# Editing a minibinder against a SnoaL-like domain

A surface that mixes aromatic side chains, acidic groups and exposed backbone poses a chemical problem: a binder must cover its nonpolar parts without leaving polar groups buried and unpaired. The target here is a SnoaL-like domain-containing protein from Alphaproteobacteria, and the binder has 75 residues.

Target sequence: MARKIRELVQRFYDIVNGAEGDFDEIFTKDFHLAIMKGFPFGGDHAGLDATKKFFQDFGAYFDFWAVDTDRFIEIDAENIIVTGKYRSTASATGKSFEMETIHLWTARDGMLTTYKHYCDTAIVSEALDYKVPQY

Starting binder: SFFSFNASGEELKVRNLFRRIVEMVMDLPDEEDREEARRMLREAKEEVEATGDVEKAFEILERVEEEIRRRFIDQ

This is the structural model for those sequences.
């Protein structure tokens, strides 16, 4: 039986917060990660390999990165919106920050297919002293 | 990378140890102690990234954790 989208996104957040797992469990090979311009390594990352590279490279700039989920708004079996907050400390400056975020997820056949996020990129940019890494 | 969000196995254990130490530092009550402990952690993180060796990474992080405890907690 295919996993429900709510279970898939919860697994993503658990992994980000330190649970053992691999994003291969939950992302399709052609997964699409849409990161806001102005965010570290912002832009569109097509495919599972590019997505994994983004998460690898992103983590190096922060002492930690937490996503505190708030609401899970299930639109239908293939679409969910998750609201919450990012909390982090930028490694180079030592500045701690929070920013509200909204995540849009899609899924098909028990796997996540796309992610798009929204947040106030001015907050993270300021925490990095406007030295925002890009590809 | 040890600090990737998609680390697994022993690399994930290294990342989680680092995160635990970060949390310990954030709980220090004195701002000057937190700043110094963060400097120590940045140096340790750089050393861990340079090594690429899981066993050495654990050694580095356990040593910095012990040093932070000794200097700022267990005095």
């Amino acid at each position: 039986m295919a996993r429900k989208i709510r279970e898939l996104v919860q697994r993503f957040y658990d992994i980000v917060n330190g649970a053992e797992g691999d994003f291969d469990e939950i992302f399709t090979k052609d997964f699409h990660l849409a990161i806001m311009k102005g965010f570290p390594f912002g832009g569109d990352h097509a495919g599972l390999d590019a997505t994994k590279k983004f998460f690898q490279d992103f983590g190096a700039y922060f002492d930690f990165w937490a996503v505190d989920t708030d609401r899970f708004i299930e639109i239908d079996a293939e679409n969910i919106i998750v609201t919450g907050k990012y909390r982090s400390t930028a490694s180079a400056t030592g500045k701690s920050f929070e920013m509200e975020t909204i995540h849009l997820w899609t899924a098909r056949d028990g796997m996540l297919t796309t992610y798009k996020h929204y947040c106030d990129t001015a907050i993270v940019s300021e925490a990095l002293d406007y030295k925002v890494p890009q590809y | 990378s040890f600090f990737s969000f998609n680390a697994s196995g022993e690399e994930l254990k290294v990342r989680n140890l680092f995160r635990r130490i970060v949390e310990m530092v954030m709980d220090l009550p004195d701002e000057e102690d937190r700043e110094e402990a963060r400097r120590m952690l940045r140096e340790a993180k750089e050393e861990v990234e340079a090594t690429g060796d899981v066993e050495k990474a654990f050694e580095i992080l356990e040593r910095v954790e012990e040093e932070i405890r000794r200097r700022f907690i267990d005095q």

All structures and outcomes below come from computational prediction, with no measurement of binding. Each candidate carries one edit to the incumbent, the best design so far.

## V to I at position 22

V22, in the binder's first helix, packs against target D63 and F64. Isoleucine is predicted to diminish binding. The candidate has no reliable pose, perhaps because the longer branched side chain fits poorly here.

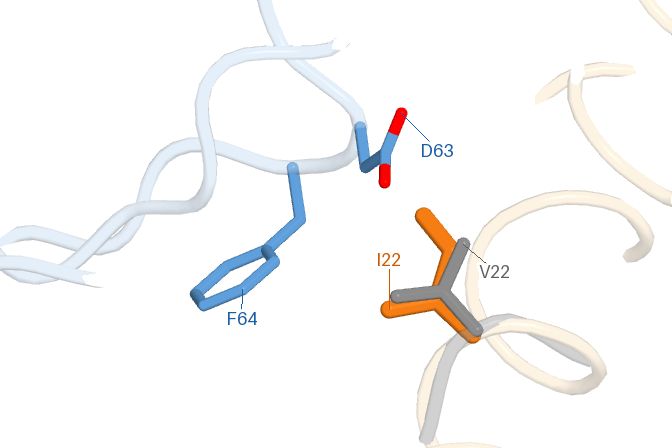
V to I at position 22, overlaid on the earlier pose by target D63 and F64, with the old side chain gray, the new one orange and target residues blue. Only one of the repeated predictions is pictured each time, with dashes for its possible hydrogen bonds; a bond that most other predictions lack is treated as absent in the text.

## K to R at position 45

From the binder's second helix, K45 hydrogen-bonds to the backbone of target A60 and F62. Arginine leaves predicted binding about the same. It keeps those bonds, adds one to the target's G59 backbone and forms a salt bridge with target D63, while binder F5 loses target V16. The gains and loss may cancel.

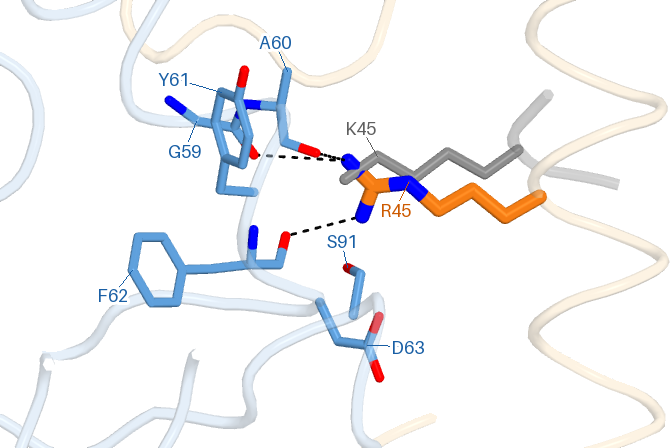
K to R at position 45, with target G59, A60, F62 and D63.

## K to D at position 45

Aspartate replaces the same lysine, removing its bonds to the target backbone. This edit is expected to hurt, and no dependable pose emerges. A short, negative side chain cannot donate hydrogen bonds to carbonyls and may repel target D63.

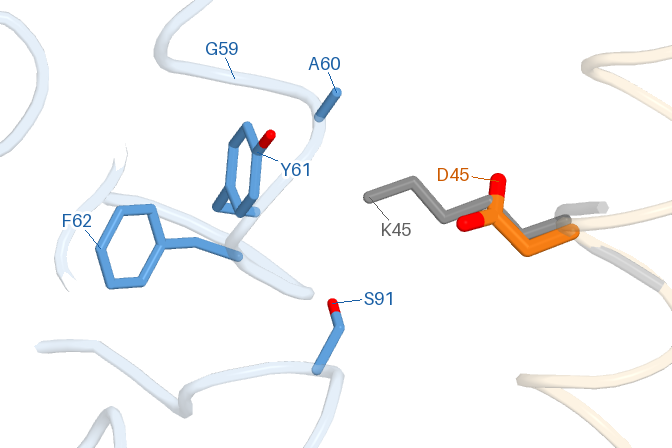
K to D at position 45, overlaid on the earlier pose by target A60 and F62.

## R to N at position 38

R38, in the binder's second helix, only grazes target G94. With asparagine, the candidate is predicted to bind more weakly. Its placement is uncertain, and so faint an original contact does not explain the loss.

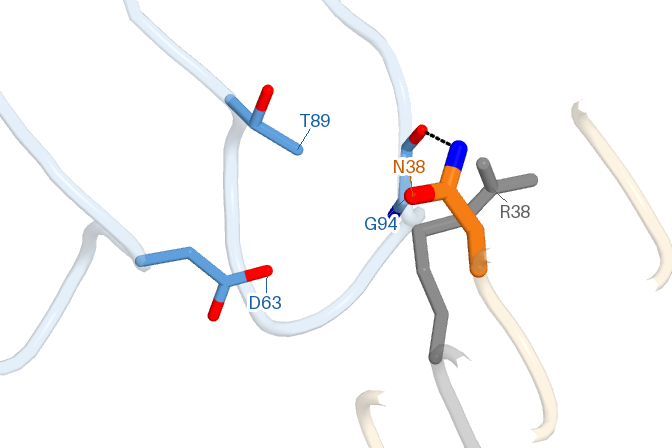
R to N at position 38, with target D63, T89 and G94.

## V to H at position 22

Histidine replaces the valine resting on target D63 and F64. Predicted binding hardly changes. H22 keeps that packing and hydrogen-bonds to target T89, while binder R19 gains contact with target N17. The flat, polar ring may offset its bulk in a way isoleucine cannot.

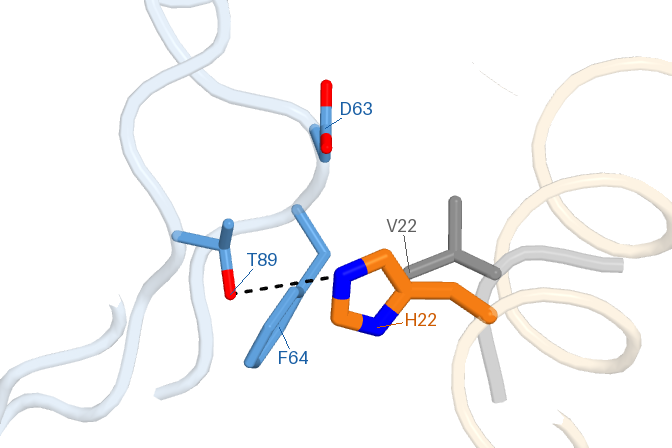
V to H at position 22, with target D63, F64 and T89.

## S to K at position 8

S8, in the binder's N-terminal loop, brushes target G21. Lysine is predicted to boost binding, and the candidate becomes the incumbent. K8 packs against target D22 and forms a salt bridge with it, suggesting that its length and charge reach an acid that serine cannot.

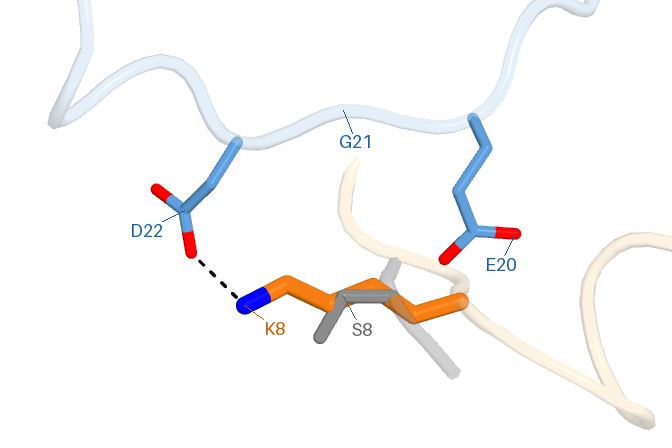
S to K at position 8, with target E20, G21 and D22.

## R to M at position 42

In the incumbent's second helix, R42 lightly contacts the target stretch from S91 to G94. Methionine is expected to hurt. No reliable pose results; possibly this edge needs a polar group, since R42 bonds to the target's S91 backbone in the starting design.

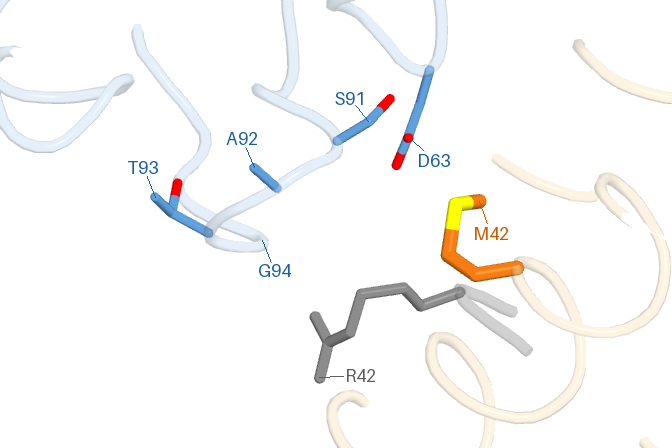
R to M at position 42, with target S91, A92, T93 and G94.

## M to F at position 26

M26, in the binder's first helix, lies against target F64. The phenylalanine candidate is predicted to bind more weakly. Its ring contacts target S96 and F97 instead, binder R19 gains target N17, and binder K45 loses its bond to target A60. A rigid ring may adapt less well than flexible methionine.

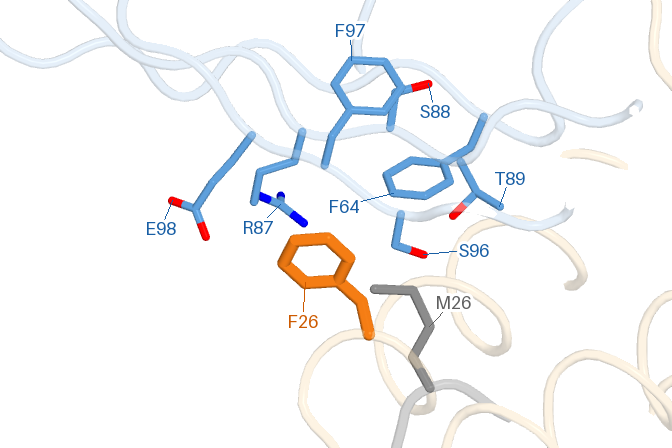
M to F at position 26, with target F64, S96 and F97.

## S to V at position 4

The binder's loop residue S4 packs against target Q56. Valine is predicted to diminish binding. The pose becomes uncertain, and a branched, nonpolar group may be a poor match for this polar neighbor.

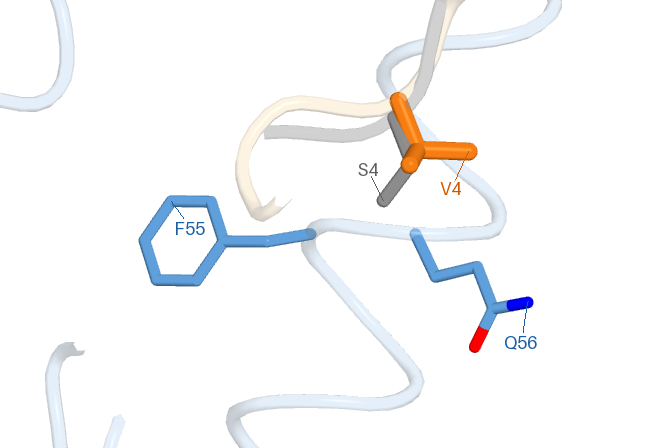
S to V at position 4, with target F55 and Q56.

## G to K at position 9

G9, in the same binder loop, hydrogen-bonds through its backbone to target E20. Lysine is expected to hurt badly, leaving no dependable pose. Although a positive charge might seem to suit E20, the loop probably needs glycine's small size or backbone freedom.

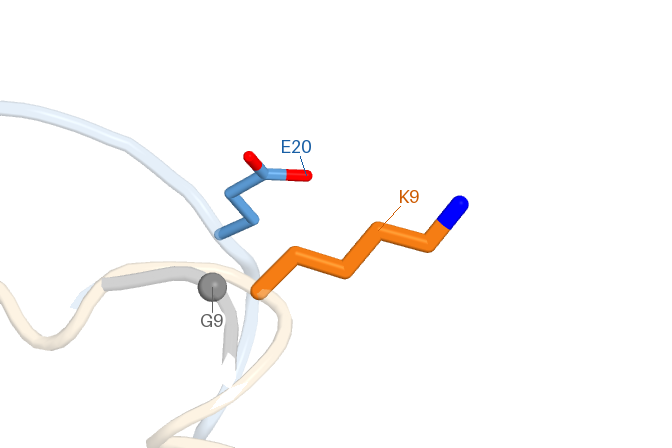
G to K at position 9, with target E20.

## F to Q at position 5

The binder's F5 reaches from the loop into a hydrophobic patch of target V16, F23, F55, F58 and W65. With glutamine, the candidate is predicted to bind far more weakly. It finds no reliable pose, most likely because a polar amide cannot replace the ring that anchors the loop.

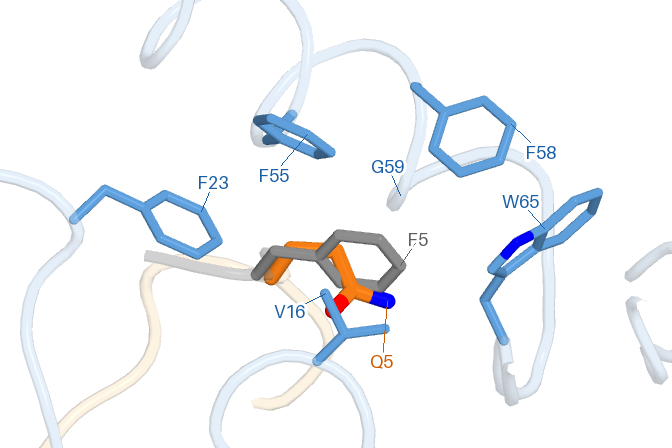
F to Q at position 5, with target V16, F23, F55, F58 and W65.

## R to E at position 38

In the incumbent, binder R38 packs against target G94. Glutamate is predicted to boost binding greatly, and this candidate takes over as incumbent.

E38 has no stable contact with the target, but the pose shifts. Binder F3 now touches target D63, and the backbones of binder S4 and F5 hydrogen-bond to those of target D63 and F62, respectively. In exchange, binder S4 leaves target Q56, F5 leaves target F58, and N6 loses its bond to target K52. The benefit appears indirect, perhaps through the new backbone pairing. Removing arginine cannot be the whole reason, given the result with asparagine.

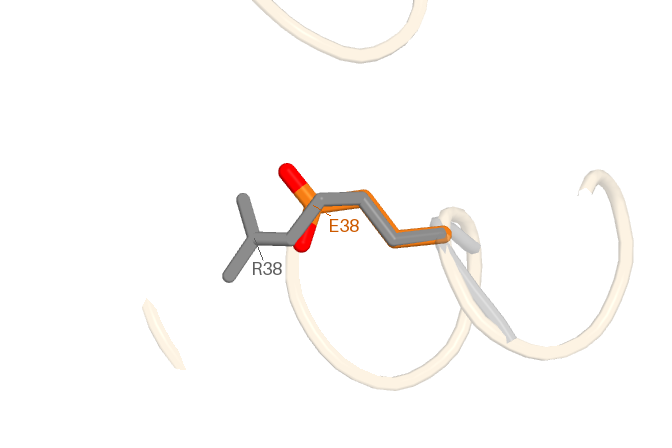
R to E at position 38, with the old binder overlaid on the new pose and no target residue near enough to draw.

## F to W at position 18

F18, in the binder's first helix, packs against target D63 and F64. Tryptophan is expected to help substantially and is carried into the incumbent. W18 packs on target D63 and hydrogen-bonds to it, while binder L12 gains contact with target E20. The likely advantage is the indole NH, a donor that phenylalanine lacks.

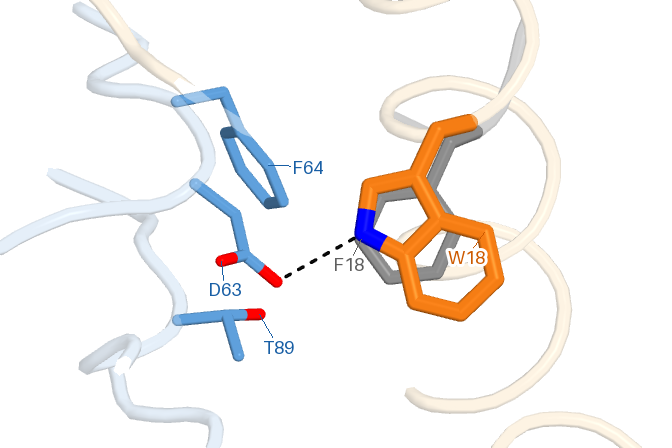
F to W at position 18, with target D63, F64 and T89.

## K to I at position 45

Binder K45 now forms a salt bridge with target D63. Isoleucine is predicted to diminish binding sharply, and the candidate has no trustworthy pose. Together with the arginine and aspartate results, this points to a need for a long, positive side chain.

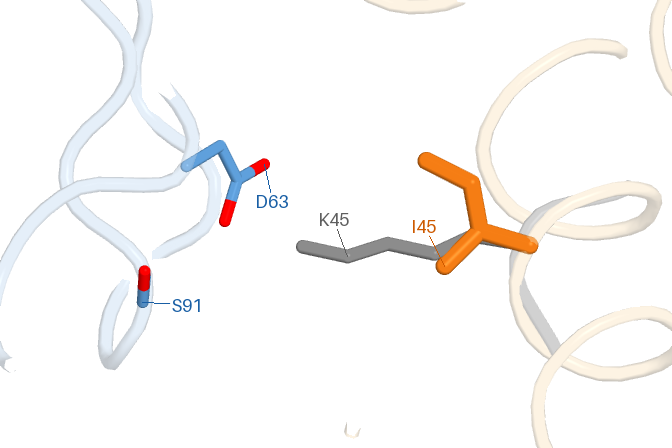
K to I at position 45, overlaid on the earlier pose by target D63 and S91.

## R to F at position 19

From the binder's first helix, R19 hydrogen-bonds to the backbone of target N17 and packs against target F64. The phenylalanine candidate is predicted to bind much more weakly. F19 contacts target D63 and F64, but the pose shifts and binder S4 and F5 lose their backbone pairing. New contacts from binder F5, N6 and K8 to target F58, K52 and D22, respectively, apparently do not compensate. Arginine's bond may help hold the pose.

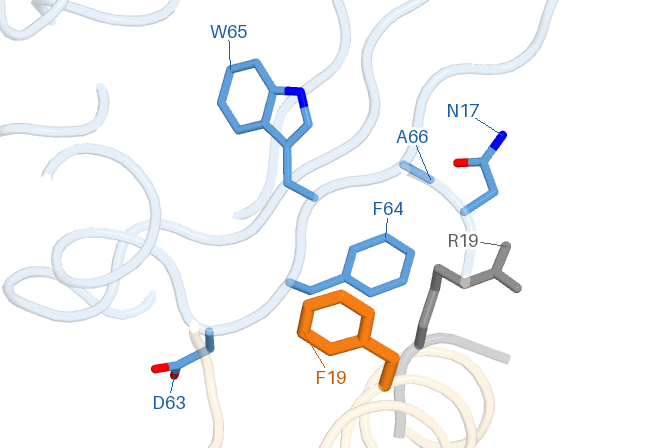
R to F at position 19, with target N17, D63 and F64.

## L to M at position 12

L12, in the binder's first helix, rests on target G18 and E20. Methionine is expected neither to help nor to hurt, so the incumbent stays. M12 keeps the same partners, although binder F5 loses target F55 and W18 loses its packing on target D63. Either nonpolar side chain seems adequate here.

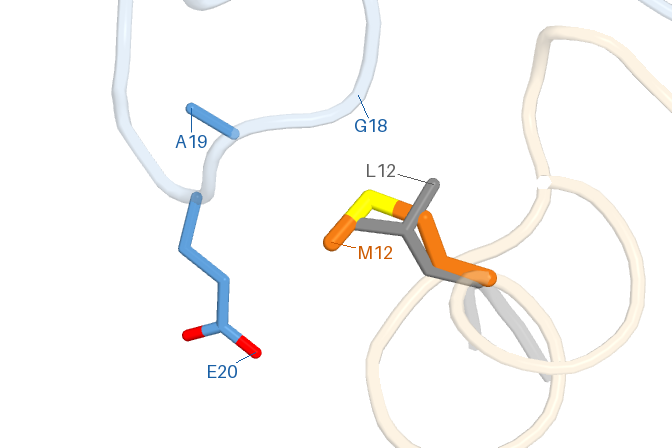
L to M at position 12, with target G18, A19 and E20.

## R to Y at position 19

Tyrosine replaces the arginine that spans target N17 and F64. A large drop in binding is predicted. Y19 packs on target F64 without bonding to N17, and the pose shifts, bringing the same added contacts as with phenylalanine. Binder S4 loses its backbone bond to target D63, and F5 leaves target V16 and G59. A hydroxyl seemingly cannot replace arginine's long, flexible donor.

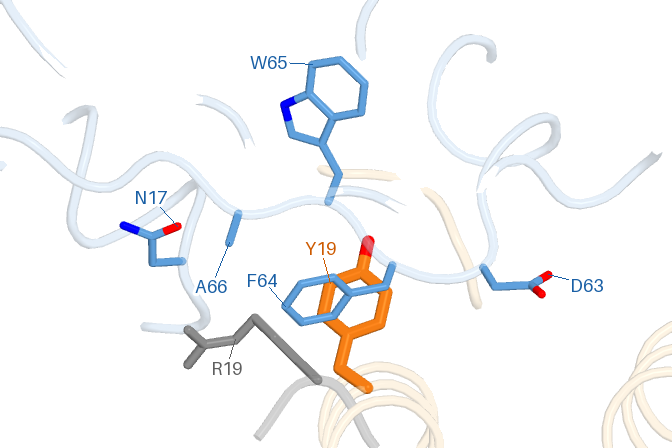
R to Y at position 19, with target N17, D63 and F64.

## F to L at position 5

Binder F5 packs against target V16, F55, G59, F64 and W65 and pairs with the backbone of target F62 and D63. Leucine is expected to hurt severely. L5 contacts target F58, G59, F64 and W65 but lacks V16, F55 and the backbone bonds. Hydrophobicity alone appears insufficient; the ring's size and shape probably matter.

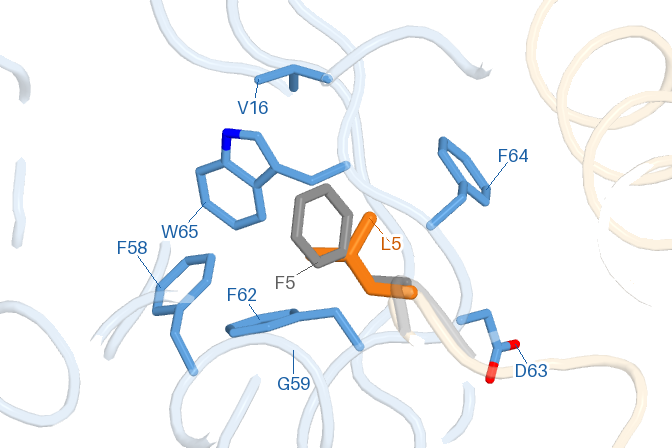
F to L at position 5, with target V16, F58, G59, F64 and W65.

## The resulting design

The best design combines S to K at position 8, R to E at position 38 and F to W at position 18. It is predicted to bind far more tightly than the start, with a confidently modelled interface.

Final binder: SFFSFNAKGEELKVRNLWRRIVEMVMDLPDEEDREEAERMLREAKEEVEATGDVEKAFEILERVEEEIRRRFIDQ

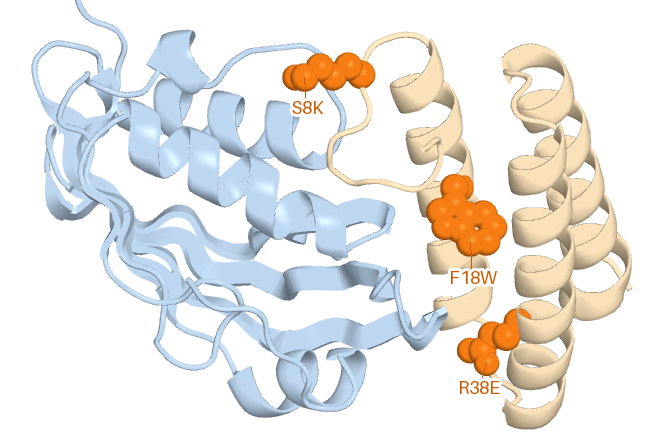
The final complex, with the target pale blue, the binder pale orange and side chains that differ from the start as orange spheres.

## What the predictions favor

The predictions favor phenylalanine at binder position 5, set among target V16, F55, F64 and W65, with the backbone of positions 4 and 5 paired to target F62 and D63. Serine at 4 and glycine at 9 suit this loop. Target D63 is the polar hub, best served by tryptophan at binder position 18 and a long, positive residue at 45. Arginine at 19 links target N17 and F64.

Flexible methionine is preferred to phenylalanine at binder position 26, and arginine to methionine at 42. Position 12 accepts leucine or methionine, and 22 accepts valine or histidine. Glutamate at 38 is favored without a steady target contact, and lysine at 8 is expected to help, although its salt bridge is absent from the final interface.

The predictions argue against smaller or polar residues at binder position 5, valine at 4, lysine at 9, aromatic rings at 19, isoleucine at 22, asparagine at 38, and acidic or nonpolar side chains at 45.